# Substitutions in a minibinder against D-ribose pyranase

The target was bacterial D-ribose pyranase.

Target sequence: MKKTALLNAQLSHCIATLGHTESLTICDAGLPIPLSVERIDLALTAGVPSFLQTLNVVTNEMYVERVVIAEEIKEKNPEILTALLTQLQKLESHQGNQIQVEFVSHETFKKFTLESKAIVRTGECSPYANVILYSGVPF

Starting binder sequence: QNYFERKEAEFKRLLREAYQEFEEILQESGLSGERKERLRARFAKLLQQFERDYLEDLRRQRAQQ

Structure prediction before any mutation:
């Protein structure tokens, strides 16, 4: 039995093979996913898995140095943004680093997802619940 | 009027809960006092900027009523 909460084989493999500066996007159910980028579709039904649940499971497995978030979340989804920032701060305390938080327009956000190793689709139905996680090195 | 007051109150409650949760994380962390203070300052900076942006946008919406 795996000791960690992450049981999905495709996602586990993706995280294990991330190199320094490569990224993984976690997105809501509605974000357009380019055909050129690997899609890891976890959505089972509306709300399952949630964005925050998926974020927690992924960041338990991944050393994160930087995140990118669309600015529109500030107005449109303050609840998710607040929880996201709190989880990133918890992650910083565990990792012993500083995670750079960068806000960009939604259009710029979508351009950056083209460069992600994979885009993980959740069942999250609230708007702008998306983040790009950039892999760092723990040493 | 009641809508905007409710939204502002809900947002401020959201921030208070985040600060409380963050403080609990720090107390359980085992980090040095110096490291805890640096983390507090960073979290406060992020949330204060978020608060300014949210409340400014809410005030703008209210003024258009």
């Amino acid at each position: 039995m795996k000791k960690t909460a992450l049981l999905n084989a495709q996602l586990s493999h993706c995280i294990a093979t991330l190199g320094h500066t490569e990224s993984l996007t976690i997105c809501d159910a509605g974000l357009p996913i380019p055909l050129s980028v690997e899609r890891i579709d976890l959505a089972l039904t509306a709300g399952v898995p949630s964005f925050l649940q998926t974020l927690n499971v992924v960041t338990n497995e991944m050393y994160v140095e930087r995140v990118v978030i669309a600015e529109e979340i500030k107005e449109k989804n303050p609840e998710i943004l607040t929880a996201l920032l709190t989880q990133l701060q918890k992650l910083e305390s565990h990792q012993g680093n500083q995670i750079q938080v960068e806000f960009v327009s939604h259009e710029t956000f979508k351009k950056f997802t083209l460069e992600s190793k994979a885009i993980v689709r959740t069942g999250e139905c609230s708007p702008y619940a998306n983040v790009i996680l950039y892999s760092g090195v723990p040493f | 009027q009641n809508y905007f007051e409710r939204k502002e109150a809900e947002f401020k409650r959201l921030l208070r809960e985040a600060y409380q949760e963050f403080e609990e994380i720090l107390q359980e962390s085992g980090l040095s006092g110096e490291r805890k203070e640096r983390l507090r300052a960073r979290f406060a900076k992020l949330l204060q900027q978020f608060e300014r942006d949210y409340l400014e946008d809410l005030r703008r919406q209210r003024a258009q009523q």

All structures and binding outcomes described here were computed rather than measured.

## 1. R35→S

When R35→S was introduced, the predicted verdict for binding was a large impairment. In the starting design, R35 sat in the binder's second helix and only grazed G96, in a loop of the target. With serine there, the binder could not be placed reliably on the target. Serine lacks arginine's reach and charge, but so faint a contact does not explain so large an effect. The starting design remained the parent.

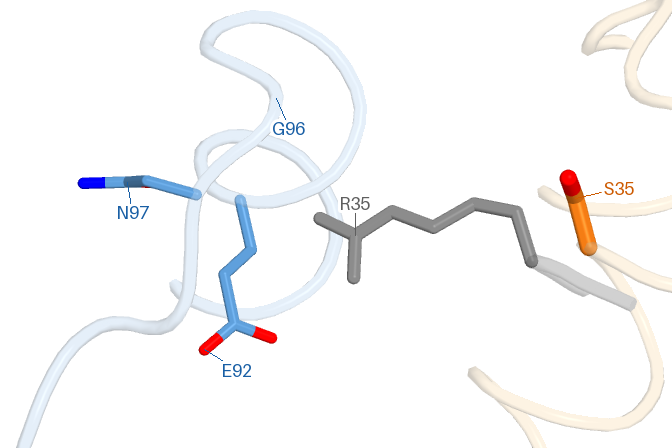
R35→S near target E92, G96 and N97, with the old side chain in gray, the new one in orange and target residues in blue. In every panel, a dashed line is a polar contact in that particular model; some don't hold up in repeat predictions, and the text doesn't count them.

## 2. R42→N

With R42→N, the binder was predicted to grip the target better. The arginine, in the second helix, had formed a salt bridge with target E92, leaned on Q98 and hydrogen-bonded to the backbone of I99. Asparagine instead made hydrogen bonds to target Q89, E92 and Q98, while binder R35 gained one to the backbone of E92.

An amide can both donate and accept hydrogen bonds, which may have suited this polar patch better than a long, charged side chain did. The mutant became the parent.

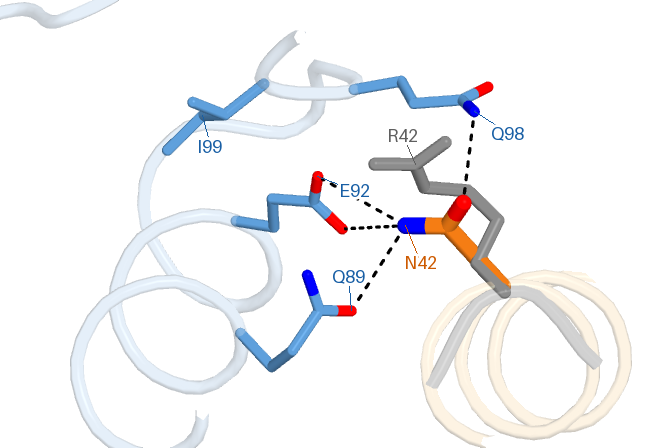
R42→N beside target Q89, E92, Q98 and I99.

## 3. L14→W and Q61→H

For the mutant carrying L14→W and Q61→H, the computed strength of binding shrank sharply. In the parent, L14 of the first helix rested against target P78, E79 and T82, and Q61, near the end of the second helix, hydrogen-bonded to target E75. The mutant gave no dependable model of the complex. Tryptophan may have been too bulky, or histidine a poor replacement for the flexible amide, but the effects could not be separated. Neither substitution was kept.

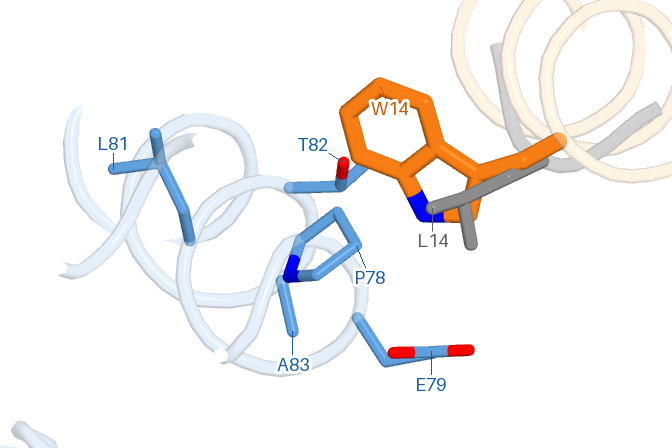
L14→W overlaid on the parent's pose, with target P78, E79, L81, T82 and A83.

## 4. A18→L

The A18→L mutant lost a great deal of predicted affinity. Binder A18, in the first helix, lay just within reach of target T82 and T86, and with leucine in its place the bound arrangement became uncertain. A lightly contacting alanine does not always mark a cavity that can be filled. Here its small size may have let the binder and target helices approach closely. Alanine stayed.

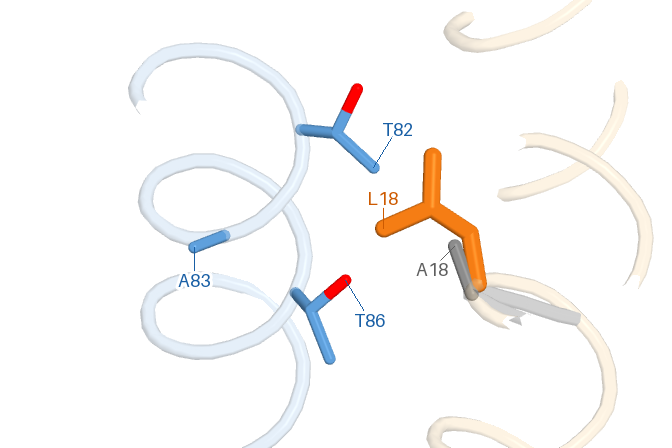
A18→L overlaid on the parent's pose, with target T82, A83 and T86.

## 5. E21→S

The E21→S mutant's modelled binding fell far short of the parent's. E21, in the binder's first helix, had lain against target T86, and the serine version found no convincing position on the target. Glutamate's methylene groups can provide packing as well as carry its charge outward, so serine was perhaps too short to preserve the contact. The parent was unchanged.

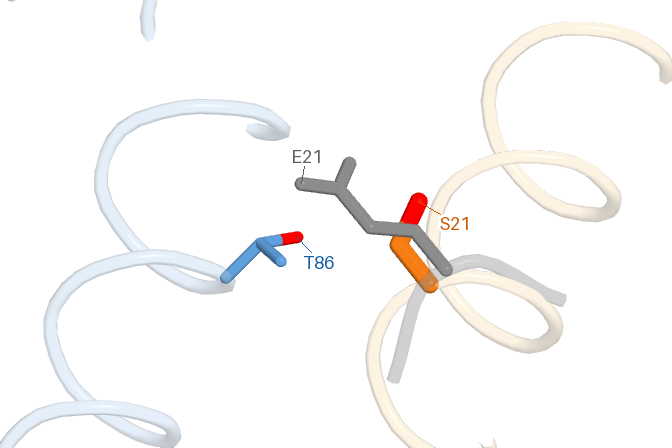
E21→S next to target T86.

## 6. I25→F

Predicted affinity for the I25→F mutant went up substantially. Isoleucine at this first-helix position had contacted target K90, whereas phenylalanine extended across K90, S93 and H94. Its neighbours joined in: binder E21 and F22 both settled against target K90, and E21 formed a salt bridge with it. Binder R35 lost its hydrogen bond to the backbone of target E92.

The broad aromatic ring probably covered this end of the target helix more fully than the branched isoleucine, with the hydrocarbon stem of the lysine offering a nonpolar surface. This mutant became the parent, carrying F25 and N42.

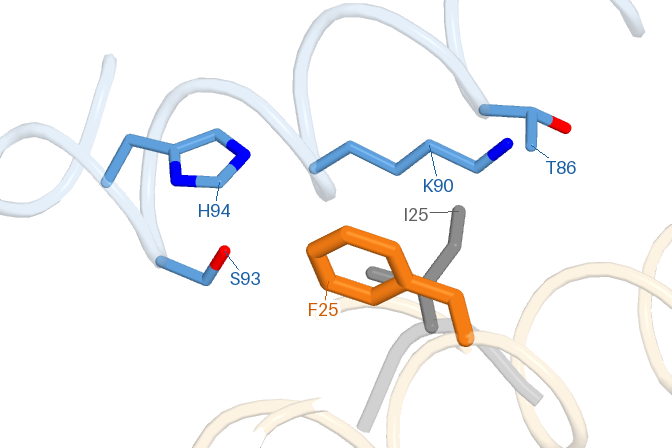
I25→F among target T86, K90, S93 and H94.

## 7. R35→Y

Once R35→Y was introduced, the computed verdict was severely impaired binding. In this parent, R35 reached from the second helix to hydrogen-bond with the backbone of target S93. The tyrosine mutant yielded no trustworthy complex and was dropped.

Both a small polar residue and a large aromatic one had now fared badly here. Arginine's charge or flexible reach may have mattered, although its contacts shifted from one parent to the next.

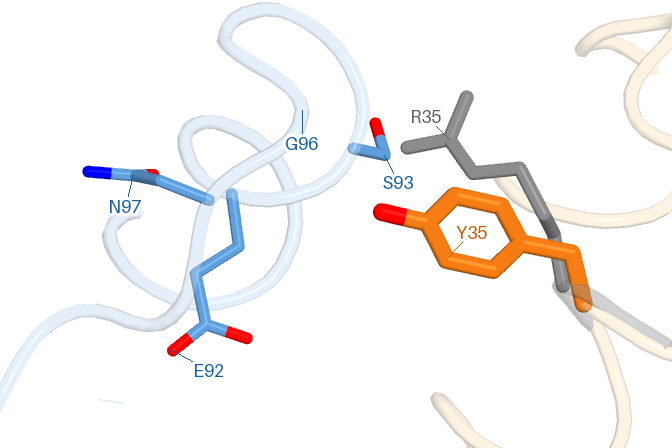
R35→Y overlaid on the parent's pose, with target E92, S93, G96 and N97.

## 8. F43→L

With F43→L, the binder was expected to hold the target far less well. F43, in the second helix, had pressed against target T86 and Q89, and the leucine mutant could not be positioned with any certainty. Leucine is also hydrophobic, but it is smaller and lacks the flat ring. Without a reliable complex, it was unclear whether either difference caused the decline. Phenylalanine was retained.

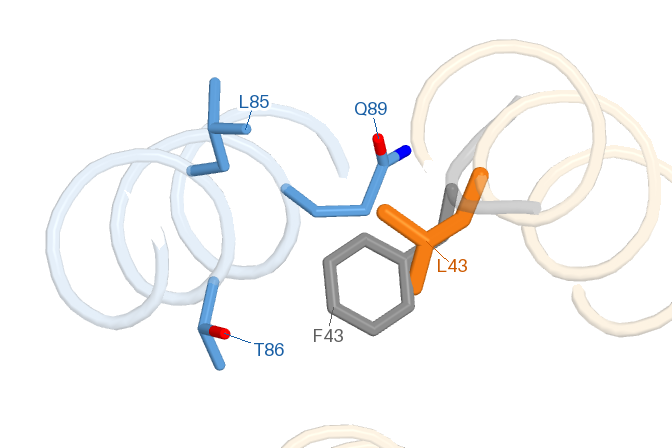
F43→L overlaid on the parent's pose, with target L85, T86 and Q89.

## 9. L39→S and D57→I

For the mutant combining L39→S and D57→I, the predicted strength of binding grew. Both positions lay in the second helix. L39 had rested on target S93, and serine replaced that contact with a hydrogen bond to the same residue. D57 had held its negative charge against target E75, whereas isoleucine lay along both K74 and E75 without that repulsion. Elsewhere, binder L46 and F50 gained contact with target L85, and binder Y54 lost contact with E75.

The new hydrogen bond, the relief of like charges and the added nonpolar packing were all plausible contributors, but neither substitution was tested alone. Both passed into the new parent.

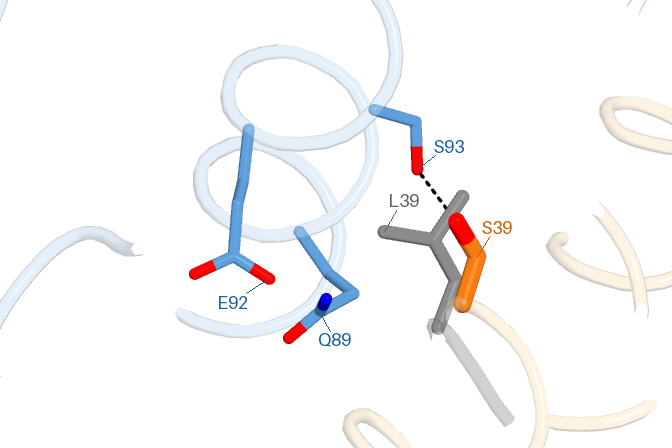
L39→S beside target Q89, E92 and S93.

## 10. L14→N and L15→V

The mutant with L14→N and L15→V roughly kept its predicted affinity. In the first helix, L14 had fitted against target P78, E79 and T82, while asparagine only brushed E79 and T82. Binder position 15 made glancing contact with T82 as either leucine or valine. The thinner packing had little apparent cost, suggesting that L14 mattered less than its contacts implied, at least alongside V15. The parent was kept.

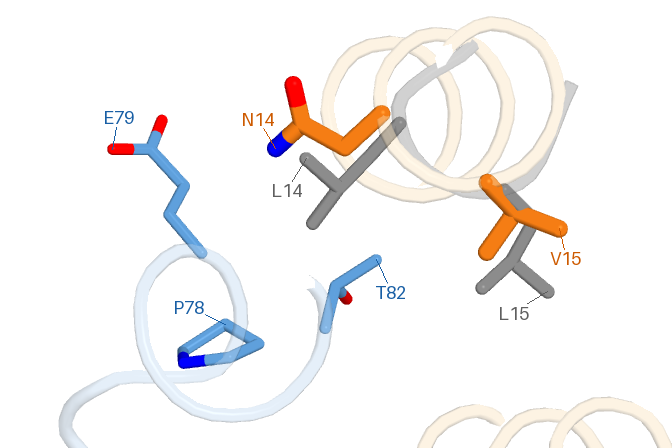
L14→N and L15→V near target P78, E79 and T82.

## 11. F22→L

The F22→L mutant's computed binding paralleled the parent's. Leucine at this first-helix site preserved the contact with target Q89 but gave up K90. Binder F25 also lost touch with target S93 and H94, and binder F50 with L85. In return, binder S39 and N42 gained hydrogen bonds to target Q89 and E92, respectively, and binder F43 reached L85. The gains may have offset the losses, and the substitution was not carried forward.

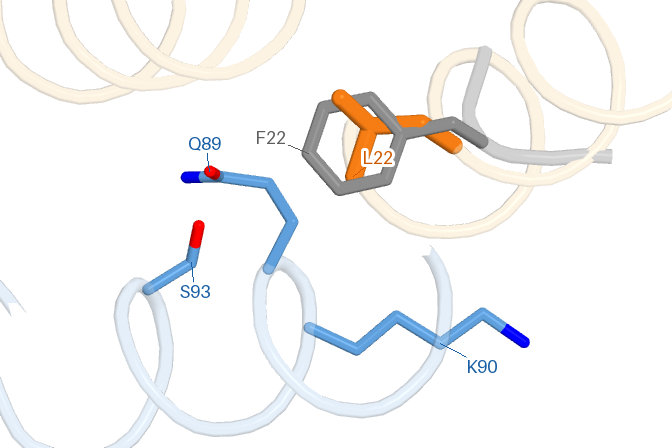
F22→L with target Q89, K90 and S93.

## 12. F43→N

Predicted affinity for the F43→N mutant stayed about the same. Asparagine still met target Q89 but no longer reached T86, and binder L46, a turn further along the second helix, gained contact with Q89.

The aromatic ring therefore seemed dispensable in this parent. Leucine had been tried before S39 and I57 were present, so the background may account for the contrast, though the contacts did not settle the matter. F43 remained.

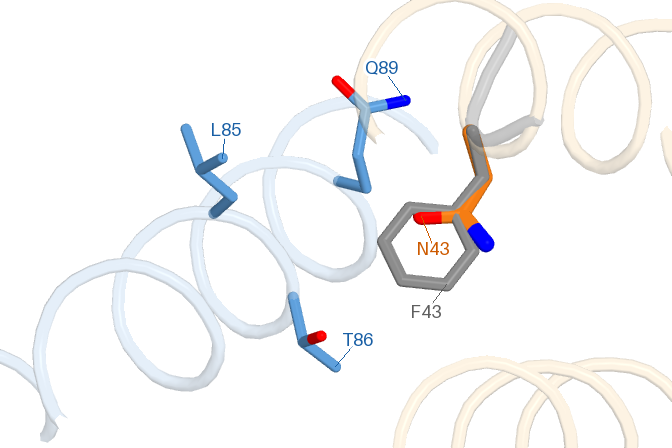
F43→N facing target L85, T86 and Q89.

## 13. Q61→E

When Q61→E was introduced, the predicted verdict for binding was essentially no change. The glutamine's hydrogen bond to target E75 gave way to a pair of neighbouring negative charges. Such a pairing is usually unfavorable, but near the end of the binder's second helix, flexibility and exposure to water may have softened it. The parent kept Q61.

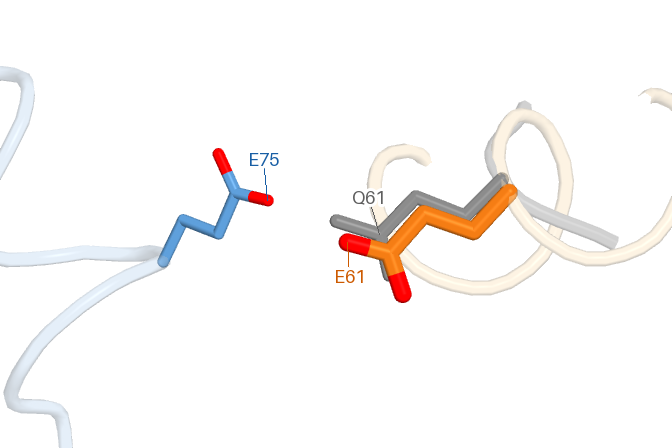
Q61→E next to target E75.

## 14. F43→V

With F43→V, the modelled binder gripped the target about as well as before. Like asparagine, valine kept the contact with target Q89 and lost T86, while binder L46 again reached Q89. Binder N42 gained a hydrogen bond to target E92, but binder L14 and E21 lost their packing against P78 and T86, respectively. Since both a polar and a small hydrophobic residue were tolerated, reduced size alone was an unlikely explanation for the leucine result. Valine was not adopted.

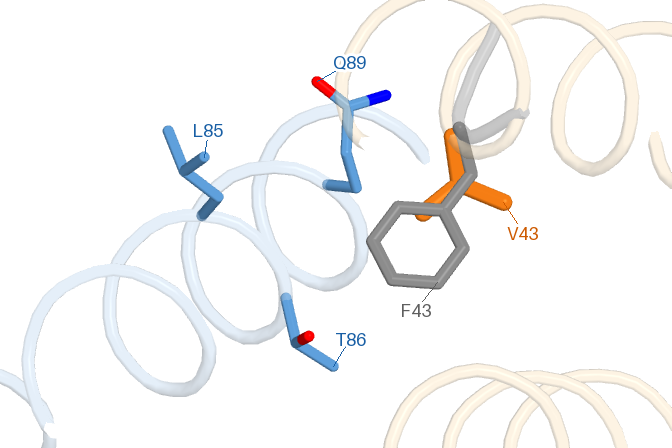
F43→V facing target L85, T86 and Q89.

## 15. I57→M

The I57→M mutant's predicted binding was on a par with the parent's. Isoleucine, late in the second helix, had contacted target K74 and E75, and methionine retained only E75. Both side chains are uncharged, which fitted the idea that avoiding an acid here mattered more than exact shape, without proving it. I57 stayed in place.

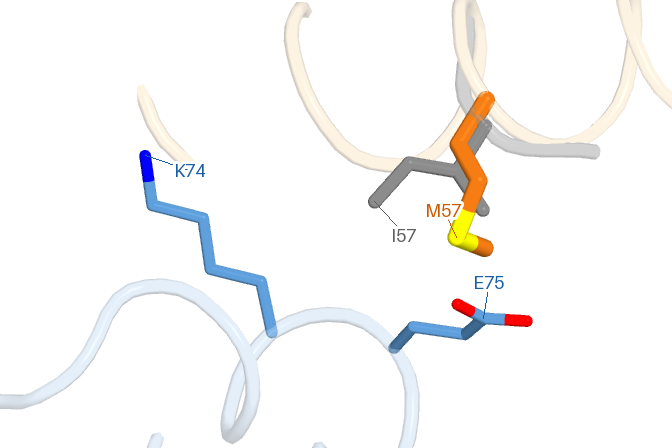
I57→M beside target K74 and E75.

## 16. F22→M and L46→F

The mutant bearing F22→M and L46→F held on to about the same computed affinity. In the first helix, methionine kept target Q89 and exchanged K90 for T86. In the second, phenylalanine stayed against V101 on a target strand but lost the contact leucine had made with L85. Binder F50 also parted from L85, while binder N42 gained hydrogen bonds to target Q89 and E92. Polar gains may have balanced the lost packing, though the individual effects were unresolved. Neither substitution was kept.

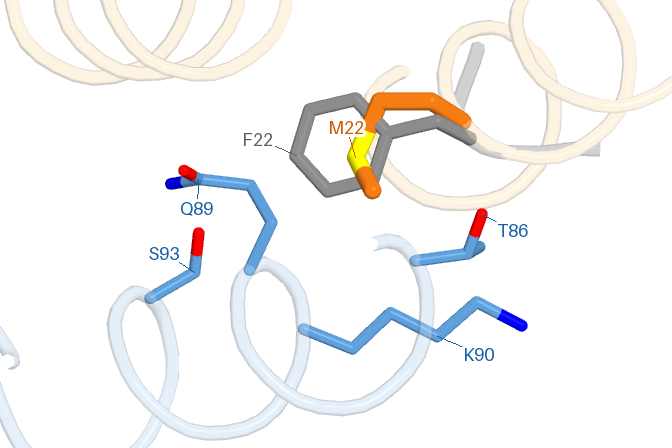
F22→M with target T86, Q89, K90 and S93.

## The best design and what the target favors

The best design carried I25→F, L39→S, R42→N and D57→I. It was predicted to bind far better than the starting design, and its interface was modelled with confidence.

Final binder sequence: QNYFERKEAEFKRLLREAYQEFEEFLQESGLSGERKERSRANFAKLLQQFERDYLEILRRQRAQQ

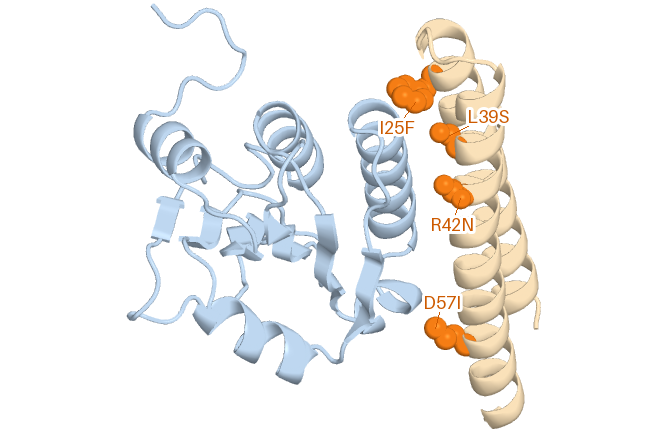
The whole final complex, with the target in pale blue, the binder in pale orange and side chains that differ from the start as orange spheres.

The predictions favored a largely nonpolar binder face along the target's helical surface. Binder F11, L14, F50 and Y54 gathered around target P78, and binder L46, L47 and F50 covered L85. Salt bridges joined binder E21 to target K90 and binder D53 to target K74. Of these binder residues, F11, L47, F50, D53 and Y54 were never varied, so their importance was inferred from contacts alone.

The clearest preferences were for an aromatic ring at binder position 25, spanning target K90, S93 and H94, and for asparagine over arginine at 42, although the hydrogen bonds N42 first made did not persist in the final model. A small hydrogen-bonding residue at 39 and a nonpolar one at 57 were favored as a pair. Positions 22 and 61 were more forgiving, as was 43 in the final background.

The predictions argued against replacing R35, shortening E21 to serine or enlarging A18 to leucine. They also disfavored W14 combined with H61 and, in the parent where it was tried, leucine at 43.